# A nanobody interface with a bacterial reactive intermediate/imine deaminase

The target is a bacterial reactive intermediate/imine deaminase.

Target sequence: MEKTVIKTNKAPVPVARYSQGIKIGNMLYTQGTIALDPQTNKMVEGDIIVQTKRVFESLTAILDSAGMKPEDVIKANVYVSDLKDFQEFNKLYNAYFPADPPPVRTTVQAKLPLNALVEVEVVAWKA

Starting nanobody, numbered sequentially along the chain: QVQLQESGGGLVQPGGSLRLSCAASGLISSSGWMSWYRQAPGKERELVATTWGSTGRPQYADSVKGRFTISRDNAKNTVSLQMNSLKPEDTAVYYCNLDQQLSGRWYSYWGQGTQVTVSS

The two are predicted to dock like this:
Amino acid sequence: MEKTVIKTNKAPVPVARYSQGIKIGNMLYTQGTIALDPQTNKMVEGDIIVQTKRVFESLTAILDSAGMKPEDVIKANVYVSDLKDFQEFNKLYNAYFPADPPPVRTTVQAKLPLNALVEVEVVAWKA
Amino acid sequence: QVQLQESGGGLVQPGGSLRLSCAASGLISSSGWMSWYRQAPGKERELVATTWGSTGRPQYADSVKGRFTISRDNAKNTVSLQMNSLKPEDTAVYYCNLDQQLSGRWYSYWGQGTQVTVSS
């Protein structure tokens, strides 16, 4: 069973030795994604709502490149720079994941690259 | 280029209802964020309701949960906000917003706003 590297110019290109996504069999593992503009590779300005929208658009691009959708996500790891933003983040998160059951999730506070407010990585599975 | 046009605002008594509509000109991705924001005088603009793509779960600000309903009609390229049990504190300019990525580029589109006034 071979690993397939997932690449797209619709998500932030890697700046170090990592892949945007790796697909093996029916499983996809994505990079941690922050709100970088895929065209300029610079952090977008904005609050937690703005950055979260950008993060999920980039994750969607990676999912699409692997032939998957948000309903195929089974695990989400969420990192927020300040937990005061968690409730607003959670509104966008809940809107993004329509399937029942929702993905399993871990959320922690962490200092993030480029002073990002949020970073998300996902694992997806599709039969 | 997408343009957004809101309609349906107006003056209504407390307890009344209004339905806002947002028509989009141009191609809207089946992915992306469609949202309603509002801004009262002297306050910052706040997210009221949002949905992801054509099949996402709508989410609402705590202050409007149970009273407002966002819906999307993909065939008509419209998003609506049904506002029930209106209160004076719902008085604001309401804005339709579309955030989507096309060809690796982020586009954020806003309507001109529609005034909702809740007054006895």
């Amino acid at each position: 069973m071979e690993k397939t590297v997932i690449k797209t110019n619709k998500a932030p290109v890697p700046v170090a030795r990592y892949s945007q996504g790796i697909k093996i069999g029916n499983m996809l593992y994505t990079q941690g994604t922050i709100a970088l503009d895929p065209q300029t590779n610079k952090m977008v300005e904005g609050d937690i709502i703005v950055q979260t929208k950008r993060v999920f658009e980039s994750l969607t691009a990676i999912l699409d490149s692997a032939g998957m959708k948000p309903e195929d996500v089974i695990k989400a790891n969420v990192y927020v720079s300040d937990l005061k933003d968690f409730q607003e983040f959670n509104k966008l998160y809940n809107a993004y994941f329509p399937a029942d059951p929702p993905p399993v999730r871990t959320t922690v506070q962490a200092k993030l690259p480029l002073n990002a407010l949020v970073e998300v990585e996902v694992v997806a599975w599709k039969a | 280029q997408v343009q957004l046009q809101e309609s349906g605002g107006g003056l209504v008594q407390p307890g009344g209802s209004l339905r806002l509509s947002c028509a989009a000109s141009g191609l809207i991705s089946s992915s992306g964020w469609m949202s309603w924001y509002r801004q009262a005088p002297g306050k910052e603009r706040e997210l009221v309701a949002t949905t992801w793509g054509s099949t996402g779960r709508p989410q609402y600000a705590d202050s409007v949960k149970g009273r407002f309903t966002i819906s999307r009609d993909n065939a008509k390229n419209t998003v609506s906000l049904q506002m029930n049990s209106l209160k004076p504190e719902d008085t604001a300019v309401y804005y339709c917003n579309l955030d989507q990525q096309l060809s690796g580029r982020w586009y954020s589109y806003w309507g001109q706003g529609t005034q909702v006034t809740v007054s006895s």

All structures and binding changes described here are computational predictions, not laboratory measurements.

## The CDRs against the target's helices and loops

One would expect the p.Ser31Tyr + p.Trp106Glu design to bind far more weakly than the starting nanobody, which serves as the template. In CDR1, Tyr31 reaches target Thr60, whereas serine only grazes target Glu57. In CDR3, Trp106 lies across the target's helical Lys53, Arg54 and Glu57. Its replacement forms a salt bridge with Arg54 but brings a negative charge close to Glu57. That repulsion and the lost aromatic surface may explain the decline, although Tyr31 could contribute.

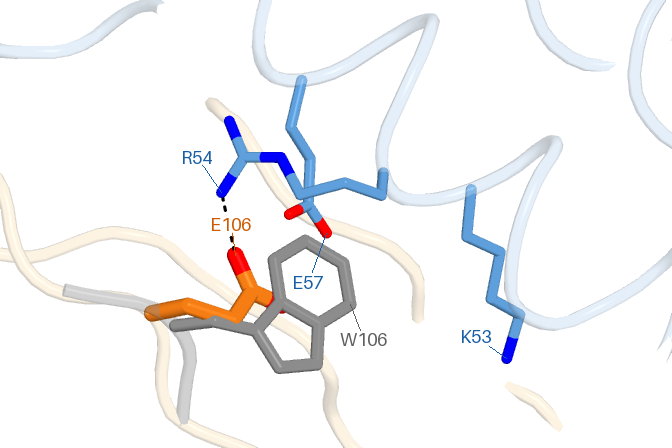
The p.Trp106Glu swap beside target Lys53, Arg54 and Glu57, with the old side chain gray, the new one orange and target residues blue. Each close-up shows one of several predicted models, with close polar atoms joined by dashes; the discussion ignores those that don't recur across predictions.

In the p.Ser35Lys + p.Gly104Gln + p.Arg105Gly design, predicted recognition is much poorer than in the template, and no reliable binding arrangement emerges. The template's Ser35, in CDR1, hydrogen-bonds to target Lys53, so a lysine here would plausibly crowd and repel that partner. The CDR3 swaps also alter the approach to target loop residue Gln39, which meets the backbone of Gly104 and rests against Arg105.

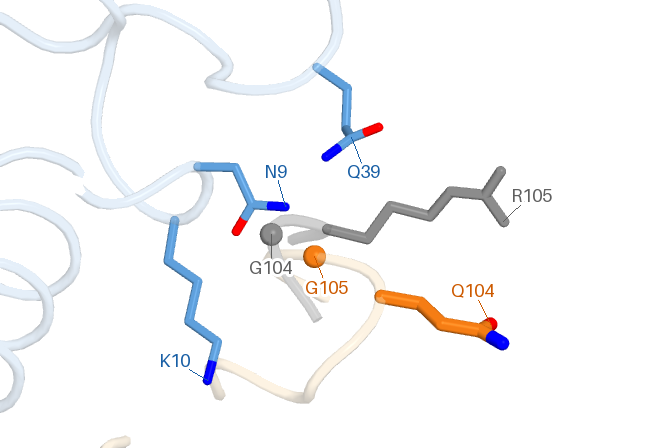
The p.Gly104Gln + p.Arg105Gly swaps laid onto the template's pose, with target Asn9, Lys10 and Gln39.

If p.Thr50Arg + p.Thr55Ser + p.Ser103Asn is introduced, the predicted verdict is severe impairment, with the binder's placement uncertain. All three original residues make only glancing contact: CDR2's Thr50 with target Leu92 and Ala95, Thr55 with target Pro98, and CDR3's Ser103 with target Lys10 and Gln39. Arg50 is a reasonable suspect, since it puts a long, charged side chain beside a nonpolar patch.

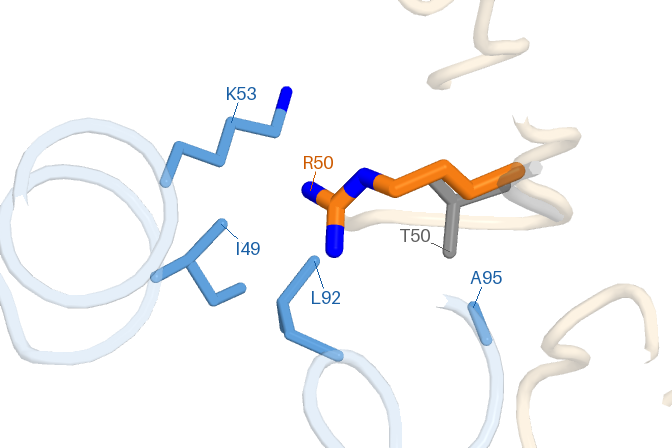
The p.Thr50Arg swap laid onto the template's pose, with target Ile49, Lys53, Leu92 and Ala95.

With p.Arg57Ile + p.Ser103Asn in place, predicted binding stays about level, and the template is retained. In CDR2, Ile57 gives up arginine's salt bridge to target Asp100 and its hydrogen bond to the target Pro98 backbone. It still rests on Pro98 and keeps a backbone-to-backbone bond with target Ala95, suggesting that the charge is dispensable. Asn103 makes no lasting contact, and its tolerance here points suspicion for the preceding result toward the swaps at 50 and 55.

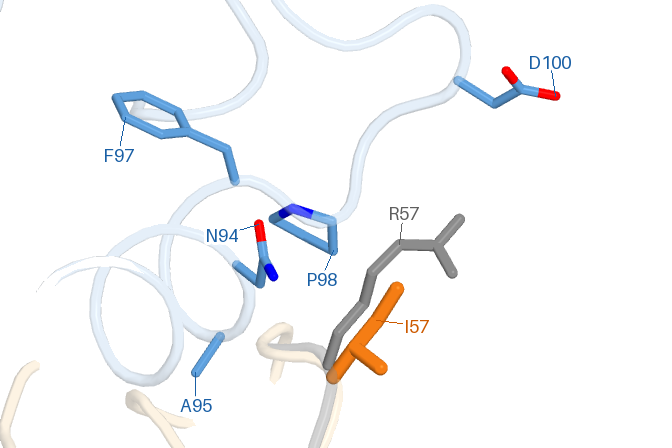
The p.Arg57Ile swap with target Asn94, Ala95, Pro98 and Asp100.

## CDR3 and the surroundings of target Lys53

The p.Asp99Arg + p.Gly104Phe design would be expected to bind far more weakly than the template, and it cannot be placed with confidence. CDR3's Asp99 forms a salt bridge with target Lys53, which the binder's Ser35, Tyr37 and Asn97 also hydrogen-bond. Arginine would add positive charge to a site arranged to receive one. Phenylalanine may separately be too bulky where Gly104 approaches target Gln39.

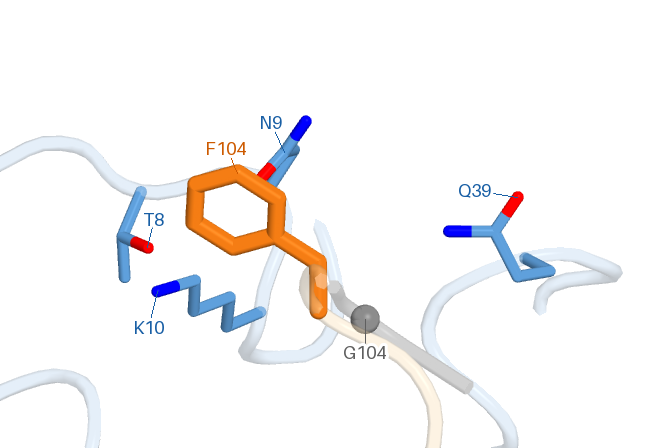
The p.Gly104Phe swap laid onto the template's pose, with target Asn9, Lys10 and Gln39.

In the p.Ser31Lys + p.Gly104Thr design, modelled recognition improves, and this becomes the template. Lys31 extends to a salt bridge with the target's helical Asp64, beyond serine's reach. Thr104 packs against target Asn9 and hydrogen-bonds to target Gln39, which also gains a bond from binder Arg105, while binder Trp106 leaves target Lys53. A small polar side chain appears to suit these loops, although the gain cannot be divided between the swaps.

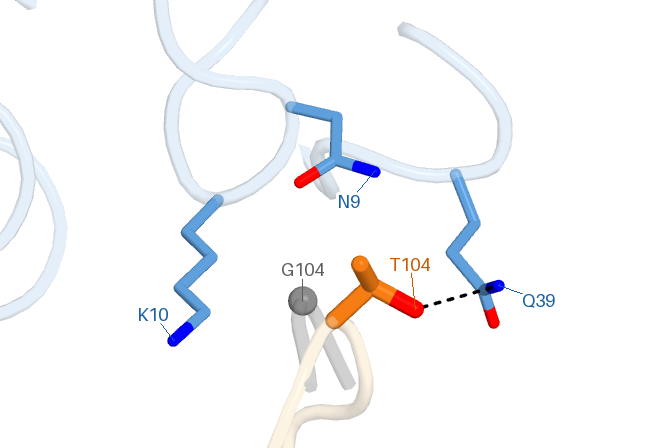
The p.Gly104Thr swap with target Asn9, Lys10 and Gln39.

Introducing p.Tyr107Pro + p.Ser108Gly brings a predicted impairment. The original CDR3 residues only brush target Arg54, and their replacements make no stable contact. The losses lie elsewhere: binder Gln101 loses its bond to the target Lys10 backbone, Thr104 leaves target Asn9, and Arg57 loses target Asp100. Proline restricts a backbone and glycine loosens it, so a change in loop shape may be responsible.

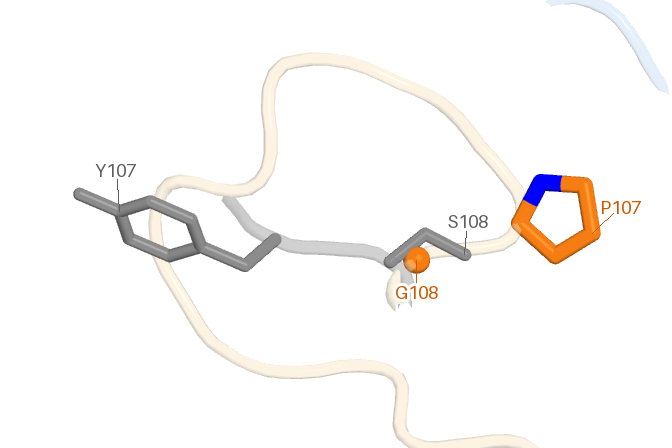
The p.Tyr107Pro + p.Ser108Gly swaps, with the template laid onto the new pose and no target residue near enough to draw.

With p.Gln59Val + p.Asp99Trp in place, predicted binding falls sharply, leaving no dependable model of the complex. CDR2's Gln59 lies along target Lys91, Asn94 and Ala95, and valine offers less reach and no side-chain hydrogen bonding. Tryptophan removes the counter-charge for target Lys53 and probably crowds its polar surroundings.

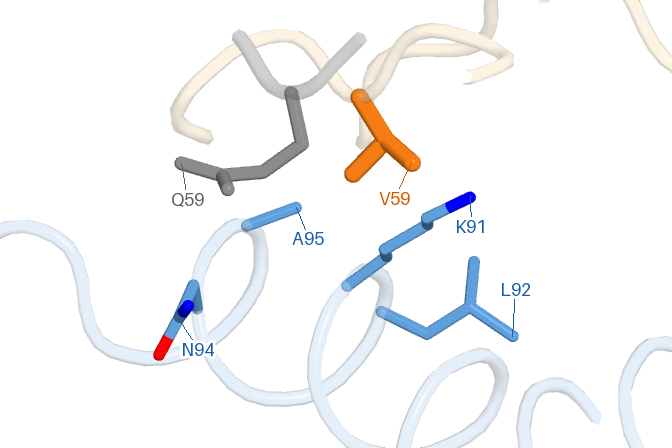
The p.Gln59Val swap with target Lys91, Leu92, Asn94 and Ala95.

One would expect p.Asp99Asn + p.Ser103Asp + p.Ser108Gly to weaken binding relative to the template. Asn99 hydrogen-bonds to target Glu57, giving up both the salt bridge and the packing with target Lys53. Asp103 remains marginal to target Lys10 despite their opposite charges, and Gly108 makes no steady contact. Binder Arg57 also loses its backbone bond to target Ala95, so the cost may extend beyond CDR3.

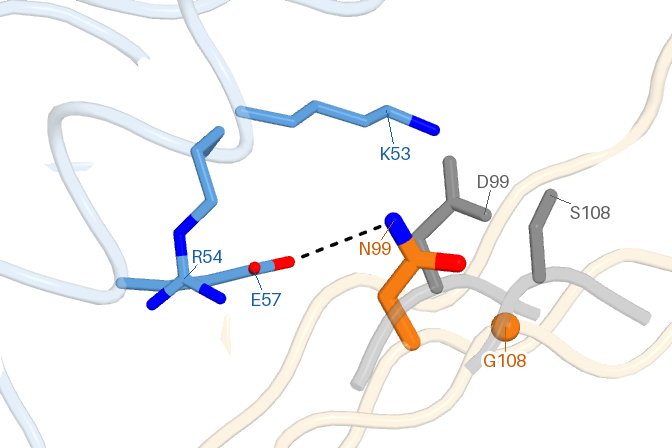
The p.Asp99Asn + p.Ser108Gly swaps with target Lys53, Arg54 and Glu57.

In the p.Asp99Gln + p.Ser108Pro design, predicted recognition roughly equals that of the template, which is kept. Gln99 lacks the salt bridge but still packs against target Lys53 and bonds to the target Val50 backbone, while Pro108 holds no contact. Binder Gln101 and Trp106 gain hydrogen bonds to target Arg54 and Glu57, respectively, as Arg105 loses its bond to target Gln39. Position 99 can apparently forgo its charge if it stays against Lys53 and other contacts compensate.

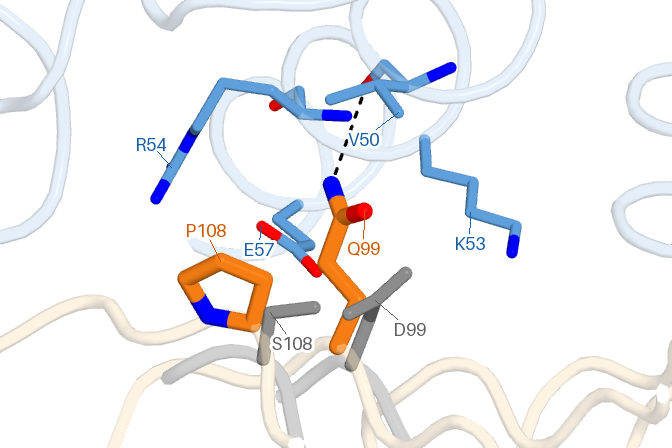
The p.Asp99Gln + p.Ser108Pro swaps with target Val50, Lys53, Arg54 and Glu57.

If p.Ser35Arg + p.Asp99Phe is introduced, the forecast is a large impairment, with no well-defined pose. Both swaps replace small polar partners of target Lys53, one with a like charge and the other with an aromatic ring. Neither is tested alone, but the result fits a site with little tolerance for bulk or positive charge.

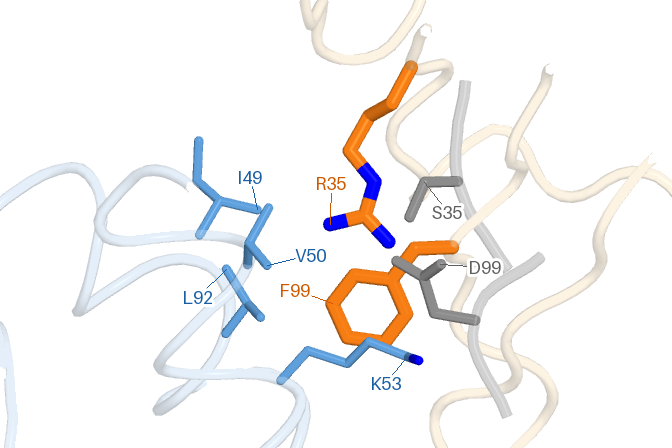
The p.Ser35Arg + p.Asp99Phe swaps with target Ile49, Val50, Lys53 and Leu92.

With p.Gly32Thr + p.Arg57Phe + p.Asp99Ser in place, modelled binding falls. CDR1's Thr32 loses glycine's slight contact with target Glu57. Phe57 still meets target Pro98 but, unlike the tolerated isoleucine, lacks the backbone bond to target Ala95. Ser99, like asparagine earlier, turns from target Lys53 to Glu57. Both losses also occur in the Asn99 design, suggesting that one or both matter.

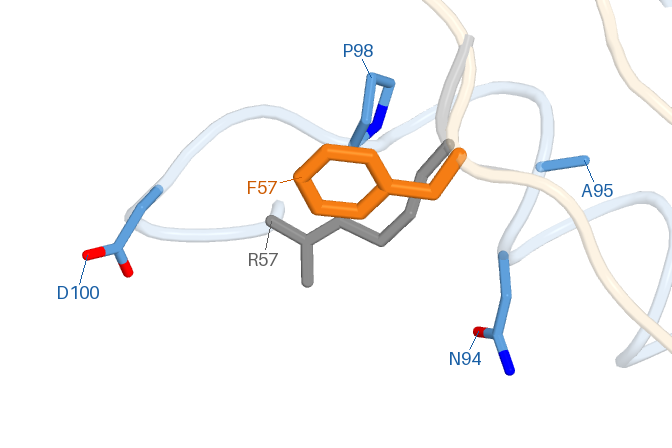
The p.Arg57Phe swap with target Asn94, Ala95, Pro98 and Asp100.

## The target's Leu92 patch and the CDR3 rim

The p.Thr50Leu + p.Tyr107Arg design would be expected to bind more tightly, and it takes over as the template. Leu50 turns a glancing approach into packing against the target's helical Leu92, a plausible hydrophobic gain. Arg107 has no steady partner, so any contribution is probably indirect. Binder Gln101 and Trp106 also gain bonds to target Arg54 and Glu57, but these appear in unimproved designs too and are unlikely to suffice.

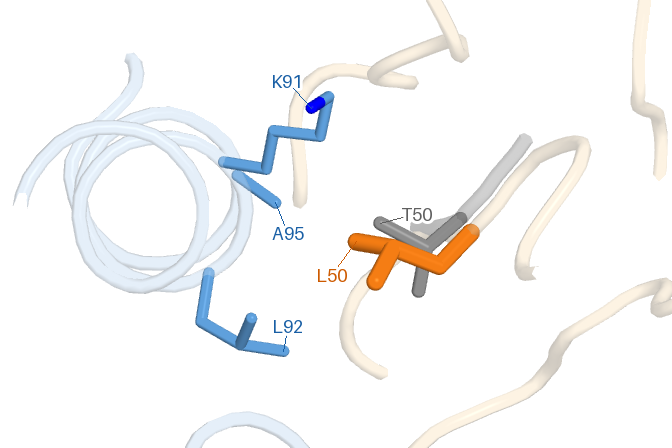
The p.Thr50Leu swap with target Lys91, Leu92 and Ala95.

In the p.Trp33Tyr + p.Leu50Met + p.Gln101Glu design, predicted recognition is far poorer, and the binding mode is unresolved. CDR1's Trp33 bonds to the target Lys53 backbone and packs among target Lys53, Phe56, Leu92 and Tyr96, a space tyrosine may fill poorly. Methionine replaces the branched side chain against Leu92, while Glu101 brings negative charge near target Glu57. Any of these could contribute.

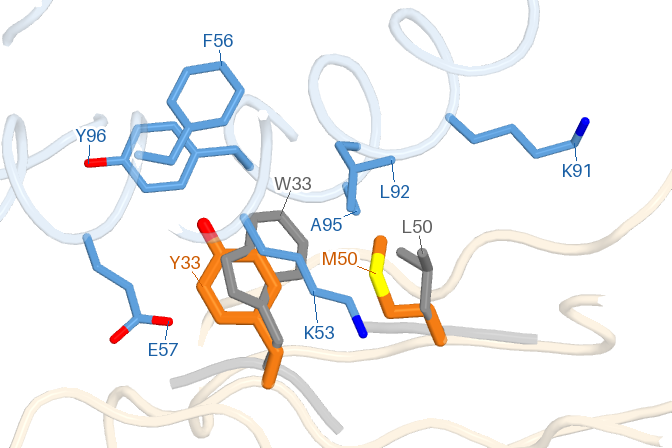
The p.Trp33Tyr + p.Leu50Met swaps laid onto the template's pose, with target Lys53, Phe56, Leu92 and Tyr96.

Introducing p.Gln59Ser + p.Ser103Gly + p.Trp106Tyr yields a predicted improvement and a new template. Ser59 trades glutamine's broader packing for a hydrogen bond to the target Lys91 backbone, while still touching that residue. Tyr106 keeps an aromatic ring on target Arg54 and Glu57, though it loses the bond to Glu57 and contact with target Val44. Gly103 remains peripheral, but neighboring Thr104 settles against target Asn9 and Gln39. A better-seated CDR3 may contribute, although no swap is isolated.

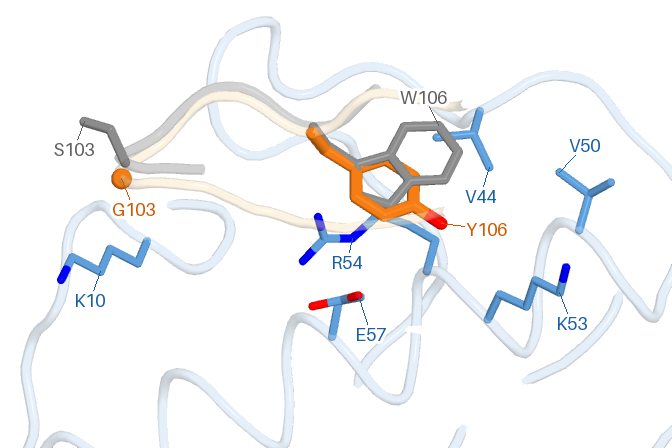
The p.Ser103Gly + p.Trp106Tyr swaps with target Lys10, Val44, Arg54 and Glu57.

With p.Thr104Val + p.Arg107Leu in place, predicted binding drops steeply, and the template stands. Valine resembles threonine in shape but lacks its hydroxyl. Val104 leaves target Asn9, Lys10 and Gln39 for target Lys42 and Glu45, forming a backbone bond with the latter. This relocation suggests that the hydroxyl helps position the loop. Leu107 loses only a faint contact with Gln39, though an indirect effect remains possible.

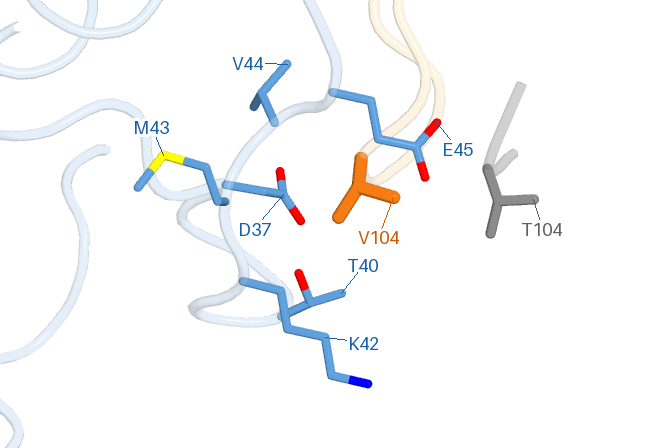
The p.Thr104Val swap, with the template laid onto the new pose, beside target Lys42, Val44 and Glu45.

## What the target asks of a binder

The best design carries p.Ser31Lys + p.Thr50Leu + p.Gln59Ser + p.Ser103Gly + p.Gly104Thr + p.Trp106Tyr + p.Tyr107Arg. It is predicted to bind far better than the starting nanobody, through a confidently modelled interface.

Final sequence: QVQLQESGGGLVQPGGSLRLSCAASGLISSKGWMSWYRQAPGKERELVALTWGSTGRPSYADSVKGRFTISRDNAKNTVSLQMNSLKPEDTAVYYCNLDQQLGTRYRSYWGQGTQVTVSS

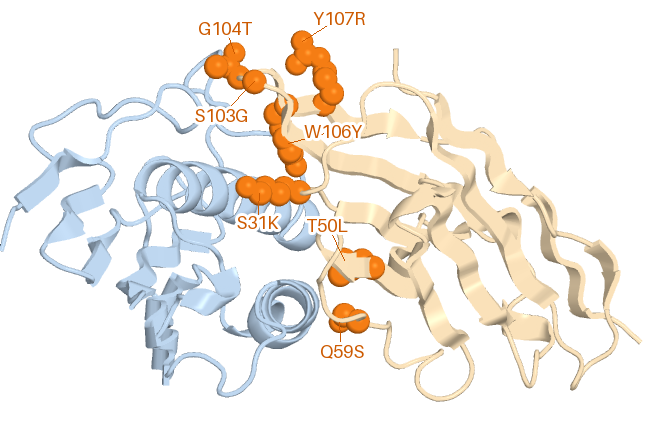
The whole final complex, with the target pale blue, the binder pale orange and side chains that differ from the start as orange spheres.

The predictions favor a compact polar site for target Lys53, built from binder Ser35, Tyr37, Asn97 and Asp99, with glutamine tolerated at 99. Around it they favor hydrophobic packing: Trp33 against target Phe56, Leu92 and Tyr96, Trp52 against target Thr60 and Tyr96, Leu50 against target Leu92, and framework Leu47 against target Ile49.

At the edges, they favor binder Lys31 opposite target Asp64, Ser59 beside target Lys91, and a residue at 57 that rests on target Pro98 while keeping the backbone bond to target Ala95. In CDR3, they favor Gln101 bridging target Lys10 and Arg54, a small hydroxyl-bearing Thr104 at target Asn9 and Gln39, and an aromatic ring at 106 over target Arg54 and Glu57.

The models disfavor designs with basic residues at binder positions 35, 50 or 99, aromatics at 99, large or purely nonpolar side chains at 104, acids near target Glu57, or glycine at 108. Because every design combines swaps, these preferences remain inferences about the individual positions.